Interviewer: What is the target?

Designer: The bacterial secretion protein HlyD. The site is a patch of strands and loops where methionines lie alongside lysines and arginine. All structures and outcomes here are computed, not measured.

Interviewer: The target sequence is: MNYKTLTLTLLLGLATHTNLQAEEMMHHEGHDMSQTGEMSEQAAMVMTKGVITRLDEGSGKVGIKHEAIENLKMPAMTMVFRVADPALLQDLKVGDAVRFHAENPAGKLTVTAIQPQ

The starting nanobody is: DVQLVESGGGLVQPGGSLRLSCAASGFTFGILVMGWFRQAPGKEREFIGSISWSGGNTFYAVSEKGRFTISRDNSKNTLYLQMNSLRPEDTAVYYCAAVVYDPDDDATKYWGQGTLVTVSS

Folding the sequences together gives this model.
């Protein structure tokens, strides 16, 4: 079955600093950021399902067999990500089903949130 | 350093077809994903589609369903875009991009310099 789960764009998600541009616009406009902060929180977290395939806590890396990552336009595949904070991995083990969020700061694909399903 | 070189652009009449290629070289570790984007004058860069390198899974932008086909040849490290039924609004610079592991096992994105496609009678 050739799933159109690959309808995601890895490279558009990697190329779009749209979230960063919105963040910059909010900074330029916001002297009081309470309303802007609420909007950012509501918009921020596209969660993706996956299964842990590798944990490298010492180097801050995690391997995940993941479904398509919509915010990064990335097809379903298995790959290794940086982790924004190694503490995110403390309660995980290989084989765990997870939900995670990934971003592409400075061109480096990075998991910023991850939790067991 | 990783290099991506697009080719196959040019002038084509409406209703015509073109096949773009993107050759990847200079990587030490494997390619994870490659894909196509385009940028028309005065517009933001627009996603067309991507393909996972080892699995061959494709993902297309909704707007491009049915006219464009992405494929790859892993033995030549080359990505292809077959474009059919071309329209004047397809006029743009077409960019290849790739995500590749670097020596530190980080997934890093690279862009080509682009190839111009002009659809005009």
């Amino acid at each position: 079955m050739n799933y159109k789960t690959l309808t995601l764009t890895l490279l558009l998600g990697l190329a779009t600093h749209t979230n960063l541009q919105a963040e910059e616009m909010m900074h330029h406009e916001g002297h009081d950021m309470s309303q802007t902060g609420e909007m950012s929180e509501q918009a921020a977290m596209v969660m993706t399902k996956g299964v842990i395939t590798r944990l490298d806590e010492g180097s801050g890396k995690v391997g995940i067999k993941h479904e398509a990552i919509e915010n990064l336009k990335m097809p379903a595949m298995t790959m290794v990500f940086r982790v924004a904070d190694p503490a995110l991995l403390q309660d995980l083990k290989v084989g765990d089903a997870v939900r995670f969020h990934a971003e592409n700061p400075a061109g480096k694909l990075t998991v910023t949130a991850i939790q067991p399903q | 350093d990783v290099q991506l070189v697009e080719s196959g652009g040019g002038l084509v009449q409406p209703g015509g077809s073109l096949r773009l290629s993107c050759a990847a070289s200079g990587f030490t570790f494997g390619i994870l994903v490659m894909g196509w984007f385009r940028q028309a004058p005065g517009k933001e860069r627009e996603f067309i589609g991507s393909i996972s390198w080892s699995g061959g899974n494709t993902f297309y932008a909704v707007s491009e369903k049915g006219r464009f086909t992405i494929s790859r040849d892993n033995s030549k490290n080359t990505l292809y875009l077959q474009m059919n039924s071309l329209r004047p609004e397809d006029t743009a610079v077409y960019y290849c991009a790739a995500v590749v592991y670097d020596p530190d096992d980080d997934a890093t994105k690279y862009w080509g310099q682009g190839t111009l496609v002009t659809v005009s009678s």

Numbering is sequential along each chain, and the best design so far is the reference. Would V33->A bind less well than the start?

Designer: Yes, less well, by prediction. In CDR1, V33 rests on target P75 and M77. Alanine gives no reliable pose, perhaps because it offers less hydrophobic surface in this setting.

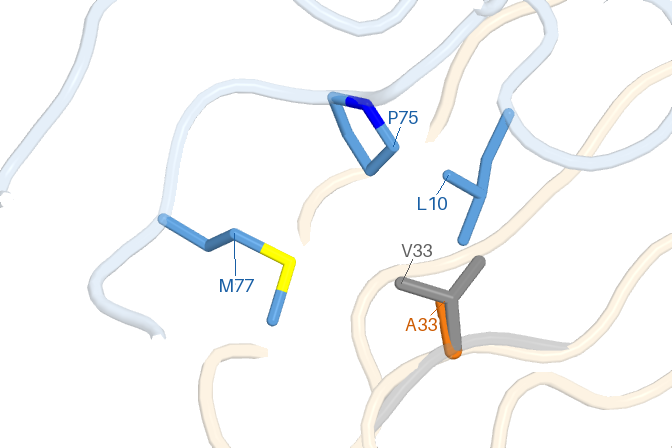
V33->A overlaid on the reference pose near target P75 and M77, with the old side chain gray, the new orange and target residues blue. The close-ups each come from a single predicted structure, whose polar contacts are dashed; the text counts only contacts that most of the models share.

Interviewer: In which direction does N57->L/F59->Y/A98->T push binding?

Designer: Downward, in the model. In CDR2, N57 hydrogen-bonds to the target's A76 backbone and F59 meets target K73; CDR3's A98 grazes target L11. Leucine cannot make that bond, but the variant's pose is uncertain and no mutation is isolated.

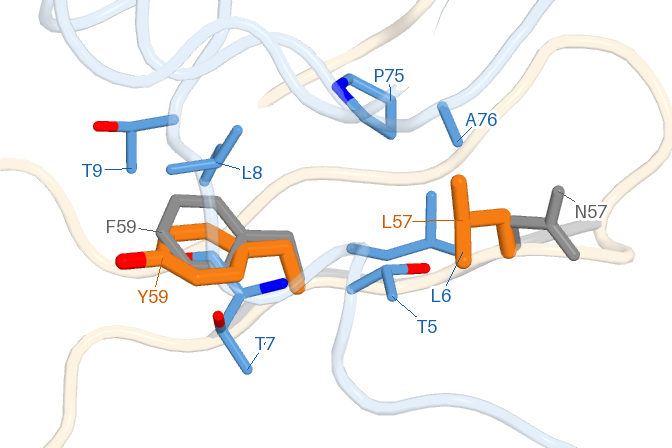
N57->L/F59->Y overlaid on the reference pose near target P75 and A76.

Interviewer: With S52->F, does the binder become less sticky?

Designer: Yes, it is predicted to. CDR2's small S52 fits against target P75 and M77. A phenyl ring may be too bulky there, and no dependable pose emerges.

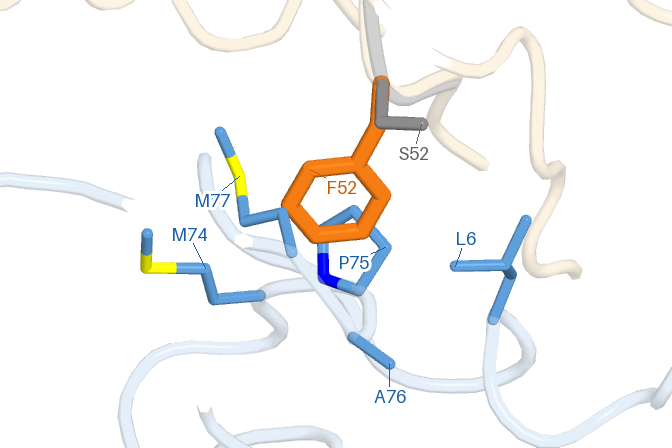
S52->F overlaid on the reference pose near target P75 and M77.

Interviewer: My colleague thinks L32->H/F59->W/D106->Y binds more poorly. Is that true?

Designer: The prediction agrees. L32 touches target M77, F59 touches target K73, and CDR3's D106 forms salt bridges with target K61, R82 and K108. Losing that charge is one plausible cause, but the variant cannot be placed reliably.

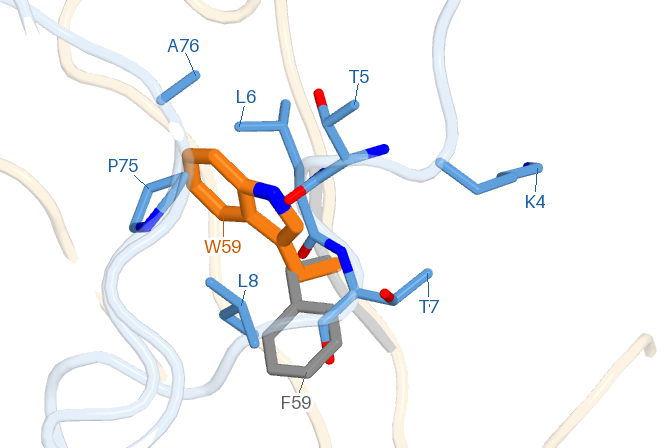
F59->W overlaid on the reference pose near target P75 and A76.

Interviewer: Would F29->G bind less well than the reference?

Designer: No, it is predicted to bind far better and becomes the reference. Neither residue at this CDR1 position holds a steady target contact, so direct contacts don't explain it. The pose shifts; glycine may let the loop settle differently.

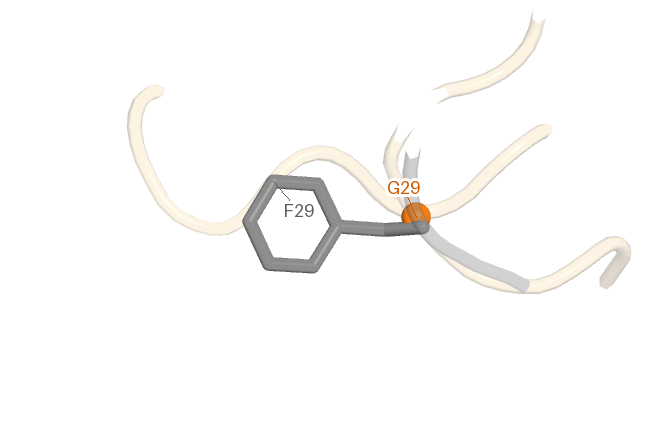
F29->G, with the old binder overlaid on the new pose.

Interviewer: Which way does S50->G push binding?

Designer: Sharply upward in the model, so it is carried forward. CDR2's S50 loses its hydrogen bond to the target's K73 backbone. The pose shifts and V33 reaches target M74, while S52, N57 and F59 release target M77, A76 and A68 respectively. Relief of crowding might outweigh those losses.

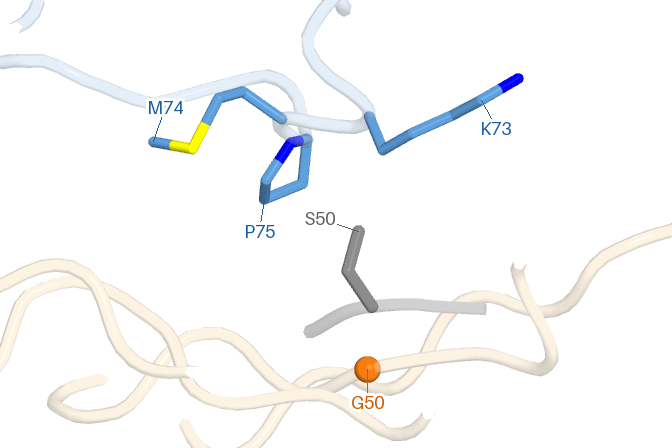
S50->G beside target K73, M74 and P75.

Interviewer: Does F59->N make the binder less sticky?

Designer: Yes, by prediction. Asparagine keeps the contact with target P75 and hydrogen-bonds to the target's K73 backbone. S52 and N57 regain their contacts, but V33 leaves target M74. Extra hydrogen bonds apparently cannot replace the phenyl ring.

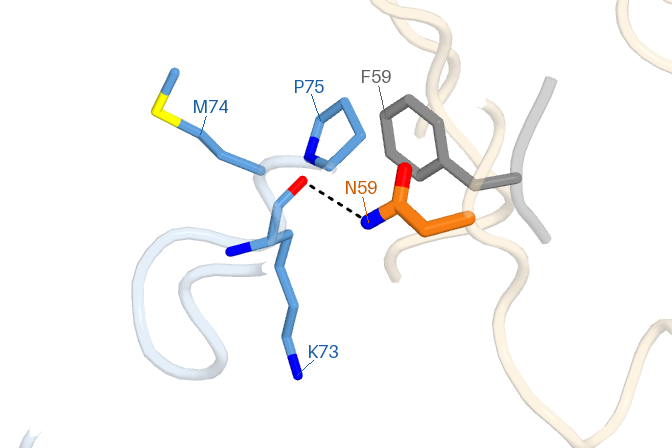
F59->N beside target K73, M74 and P75.

Interviewer: Is my colleague right to expect poorer binding from V99->W/D104->S/K109->L?

Designer: Yes, far poorer as modelled. In CDR3, V99 rests on target L109, while the backbones of D104 and K109 bond to target K61 and G107. The variant has no trustworthy pose. Tryptophan may crowd the site, though this step cannot separate the mutations.

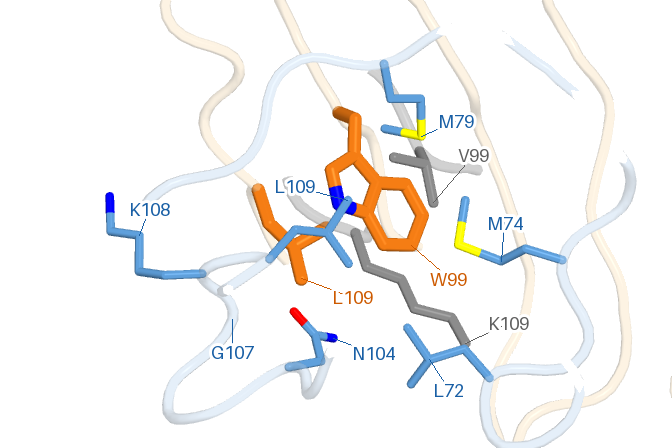
V99->W/K109->L near target M74, G107 and L109.

Interviewer: Would Y101->I/D106->E/T108->S bind less well?

Designer: Yes, predicted binding falls. Isoleucine loses Y101's packing and hydrogen bond with target V80. The longer glutamate touches target K61, R82 and K108, but of those three salt bridges keeps only the last. Binder position 108 remains peripheral, and D105 loses its backbone bond to target K61. Any of these losses could contribute.

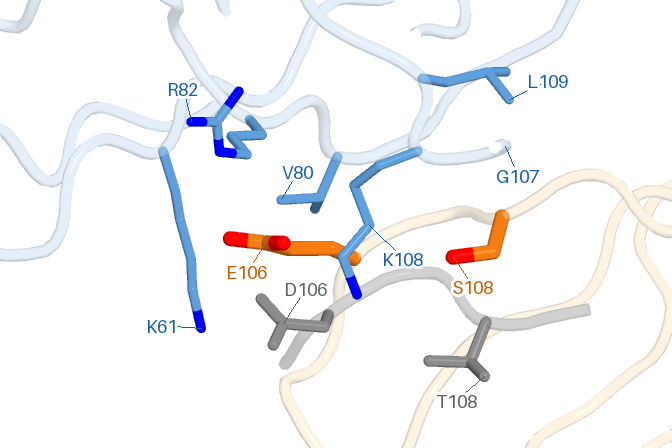
D106->E/T108->S near target K61, R82 and K108.

Interviewer: In which direction does D106->R push binding?

Designer: Steeply downward, by prediction, with no reliable pose. Aspartate pairs with target K61, R82 and K108; arginine brings a positive charge that this cluster probably repels.

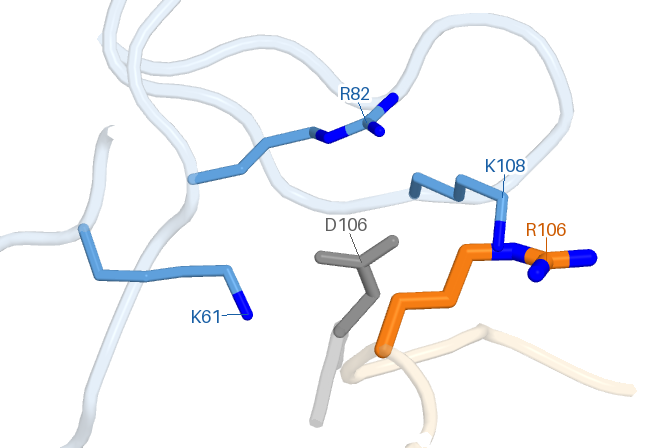
D106->R overlaid on the reference pose near target K61, R82 and K108.

Interviewer: With F59->L, is the binder less sticky?

Designer: Yes, in the model. Leucine adds target A68, K73 and M74 to the existing P75 contact, and binder S52 and N57 regain their partners. The contacts don't explain the decline; a flat ring may simply fit better.

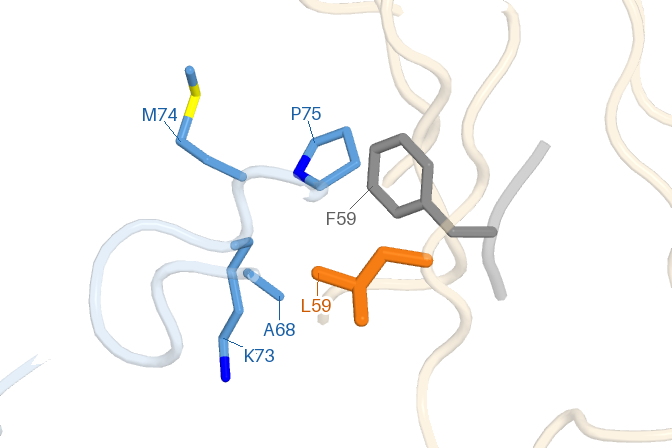
F59->L beside target A68, K73, M74 and P75.

Interviewer: My colleague suspects F59->H binds more poorly than the reference. Does it?

Designer: Yes, much more poorly, by prediction. Histidine keeps target P75 and adds target K73 and M74, but the pose shifts. Taken with asparagine and leucine, this suggests the position prefers a side chain both aromatic and nonpolar.

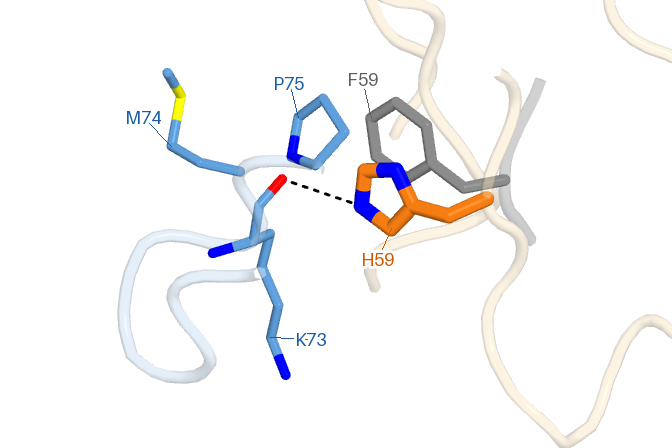
F59->H beside target K73, M74 and P75.

Interviewer: Would L32->P bind less well?

Designer: Yes, far less well as computed, and its placement is uncertain. L32 lies against target M77 and M79, good hydrophobic partners for leucine. Proline has less reach and may distort CDR1.

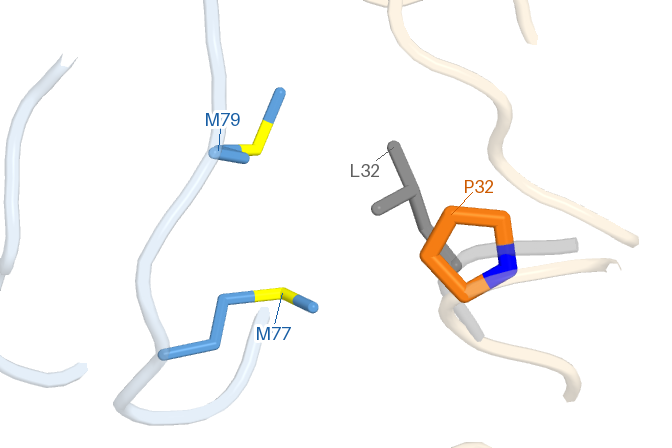
L32->P overlaid on the reference pose near target M77 and M79.

Interviewer: Which way does Y101->F move binding?

Designer: Far downward, in the prediction. Removing just the hydroxyl loses both the hydrogen bond to the target's V80 backbone and the packing there. The pose shifts: L32 leaves target M79, D105 loses target K61, and D106's packing moves from target K108 to R82. The hydroxyl seems to anchor CDR3.

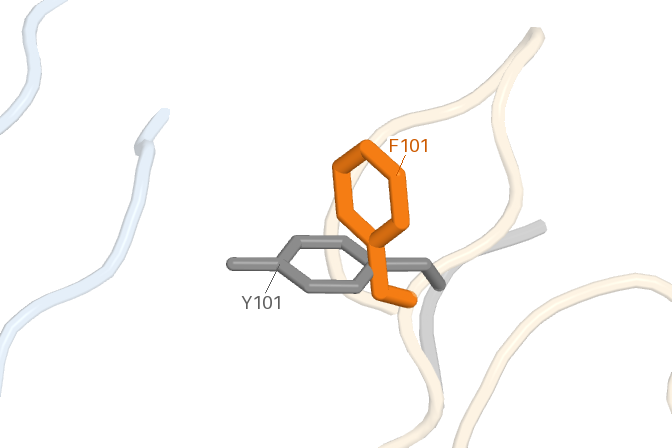
Y101->F, with the old binder overlaid on the new pose.

Interviewer: Does D104->Y make the binder less sticky?

Designer: No, about equally sticky by prediction, and the reference stays. The bond to target K61 uses the binder's backbone, which tyrosine also supplies. D106 loses its salt bridge to target R82 at no evident cost.

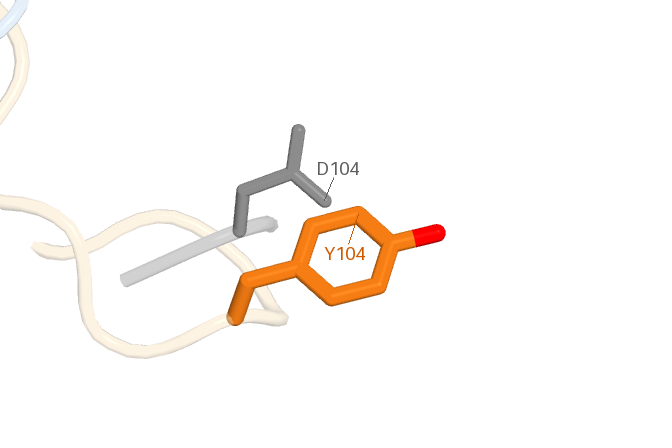
D104->Y in close-up.

Interviewer: Is it true, as my colleague thinks, that A107->Y binds more poorly?

Designer: Yes, the predicted drop is large. A107 pairs backbone to backbone with target L109. That close approach probably leaves little room for tyrosine, which yields no dependable pose.

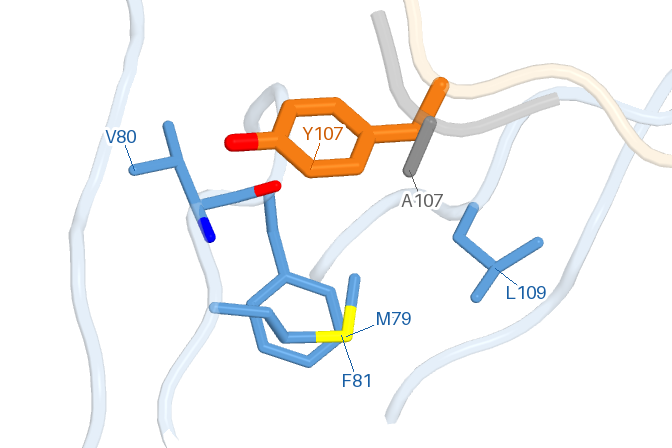
A107->Y overlaid on the reference pose near target M79, V80, F81 and L109.

Interviewer: Would V33->A/G50->S/D105->G bind less well?

Designer: No, it is predicted to bind better and becomes the reference. A33 retains target M74 and P75, and G105 keeps the backbone bond to target K61. Restored S50 bonds to the target's K73 backbone, S52 gains target P75 and M77, and N57 regains target A76. Alanine fares worse in the starting design, so context appears to matter. It may make room for serine here, but no single mutation can take the credit.

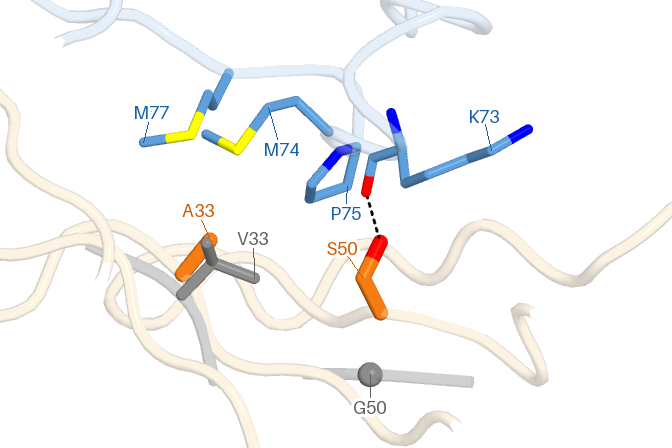
V33->A/G50->S beside target K73, M74, P75 and M77.

Interviewer: In which direction does S50->V/D102->Q/A107->V push binding?

Designer: Strongly downward, as modelled. V50 trades the bond to target K73 for contact with target P75, neutral Q102 loses the salt bridge to target K108, and V107's backbone bond moves from target L109 to G107. The pose shifts, and L32, A33 and F37 lose contacts. Added bulk and lost charge could both matter.

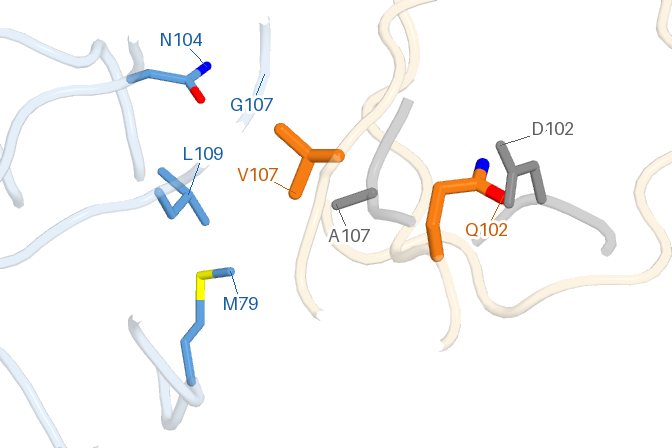
D102->Q/A107->V near target G107 and L109, with the old binder overlaid on the new pose.

Interviewer: Which design is best overall?

Designer: The one carrying F29->G/V33->A/D105->G, with a confidently modelled interface and far better predicted binding than the start: DVQLVESGGGLVQPGGSLRLSCAASGFTGGILAMGWFRQAPGKEREFIGSISWSGGNTFYAVSEKGRFTISRDNSKNTLYLQMNSLRPEDTAVYYCAAVVYDPDGDATKYWGQGTLVTVSS

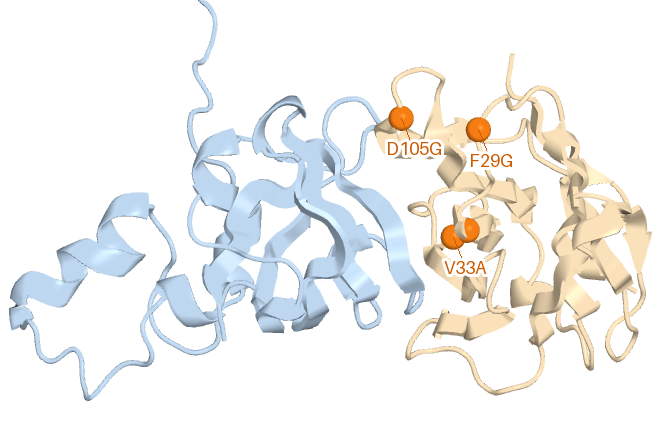
The final complex, with the target pale blue, the binder pale orange and side chains that differ from the start as orange spheres.

Interviewer: What does this target want from a binder?

Designer: The predictions favor hydrophobic cover for the target's M74, P75, M77 and M79, supplied by binder L32, A33, F59 and V99. They favor glycine at binder position 29 and small residues at 50 and 52, with S50 and N57 bonding to the target backbone in the best design.

In CDR3, they favor Y101's hydroxyl for target V80, aspartate at 106 facing target K61 and K108, probably another at 102, and a small A107 for backbone pairing. Positions 104 and 105 bond through their backbones and appear more tolerant.

They disfavor positive charge at binder position 106, proline at 32, bulky rings at 52 or 107, and the replacements tried for F59, even those that add contacts.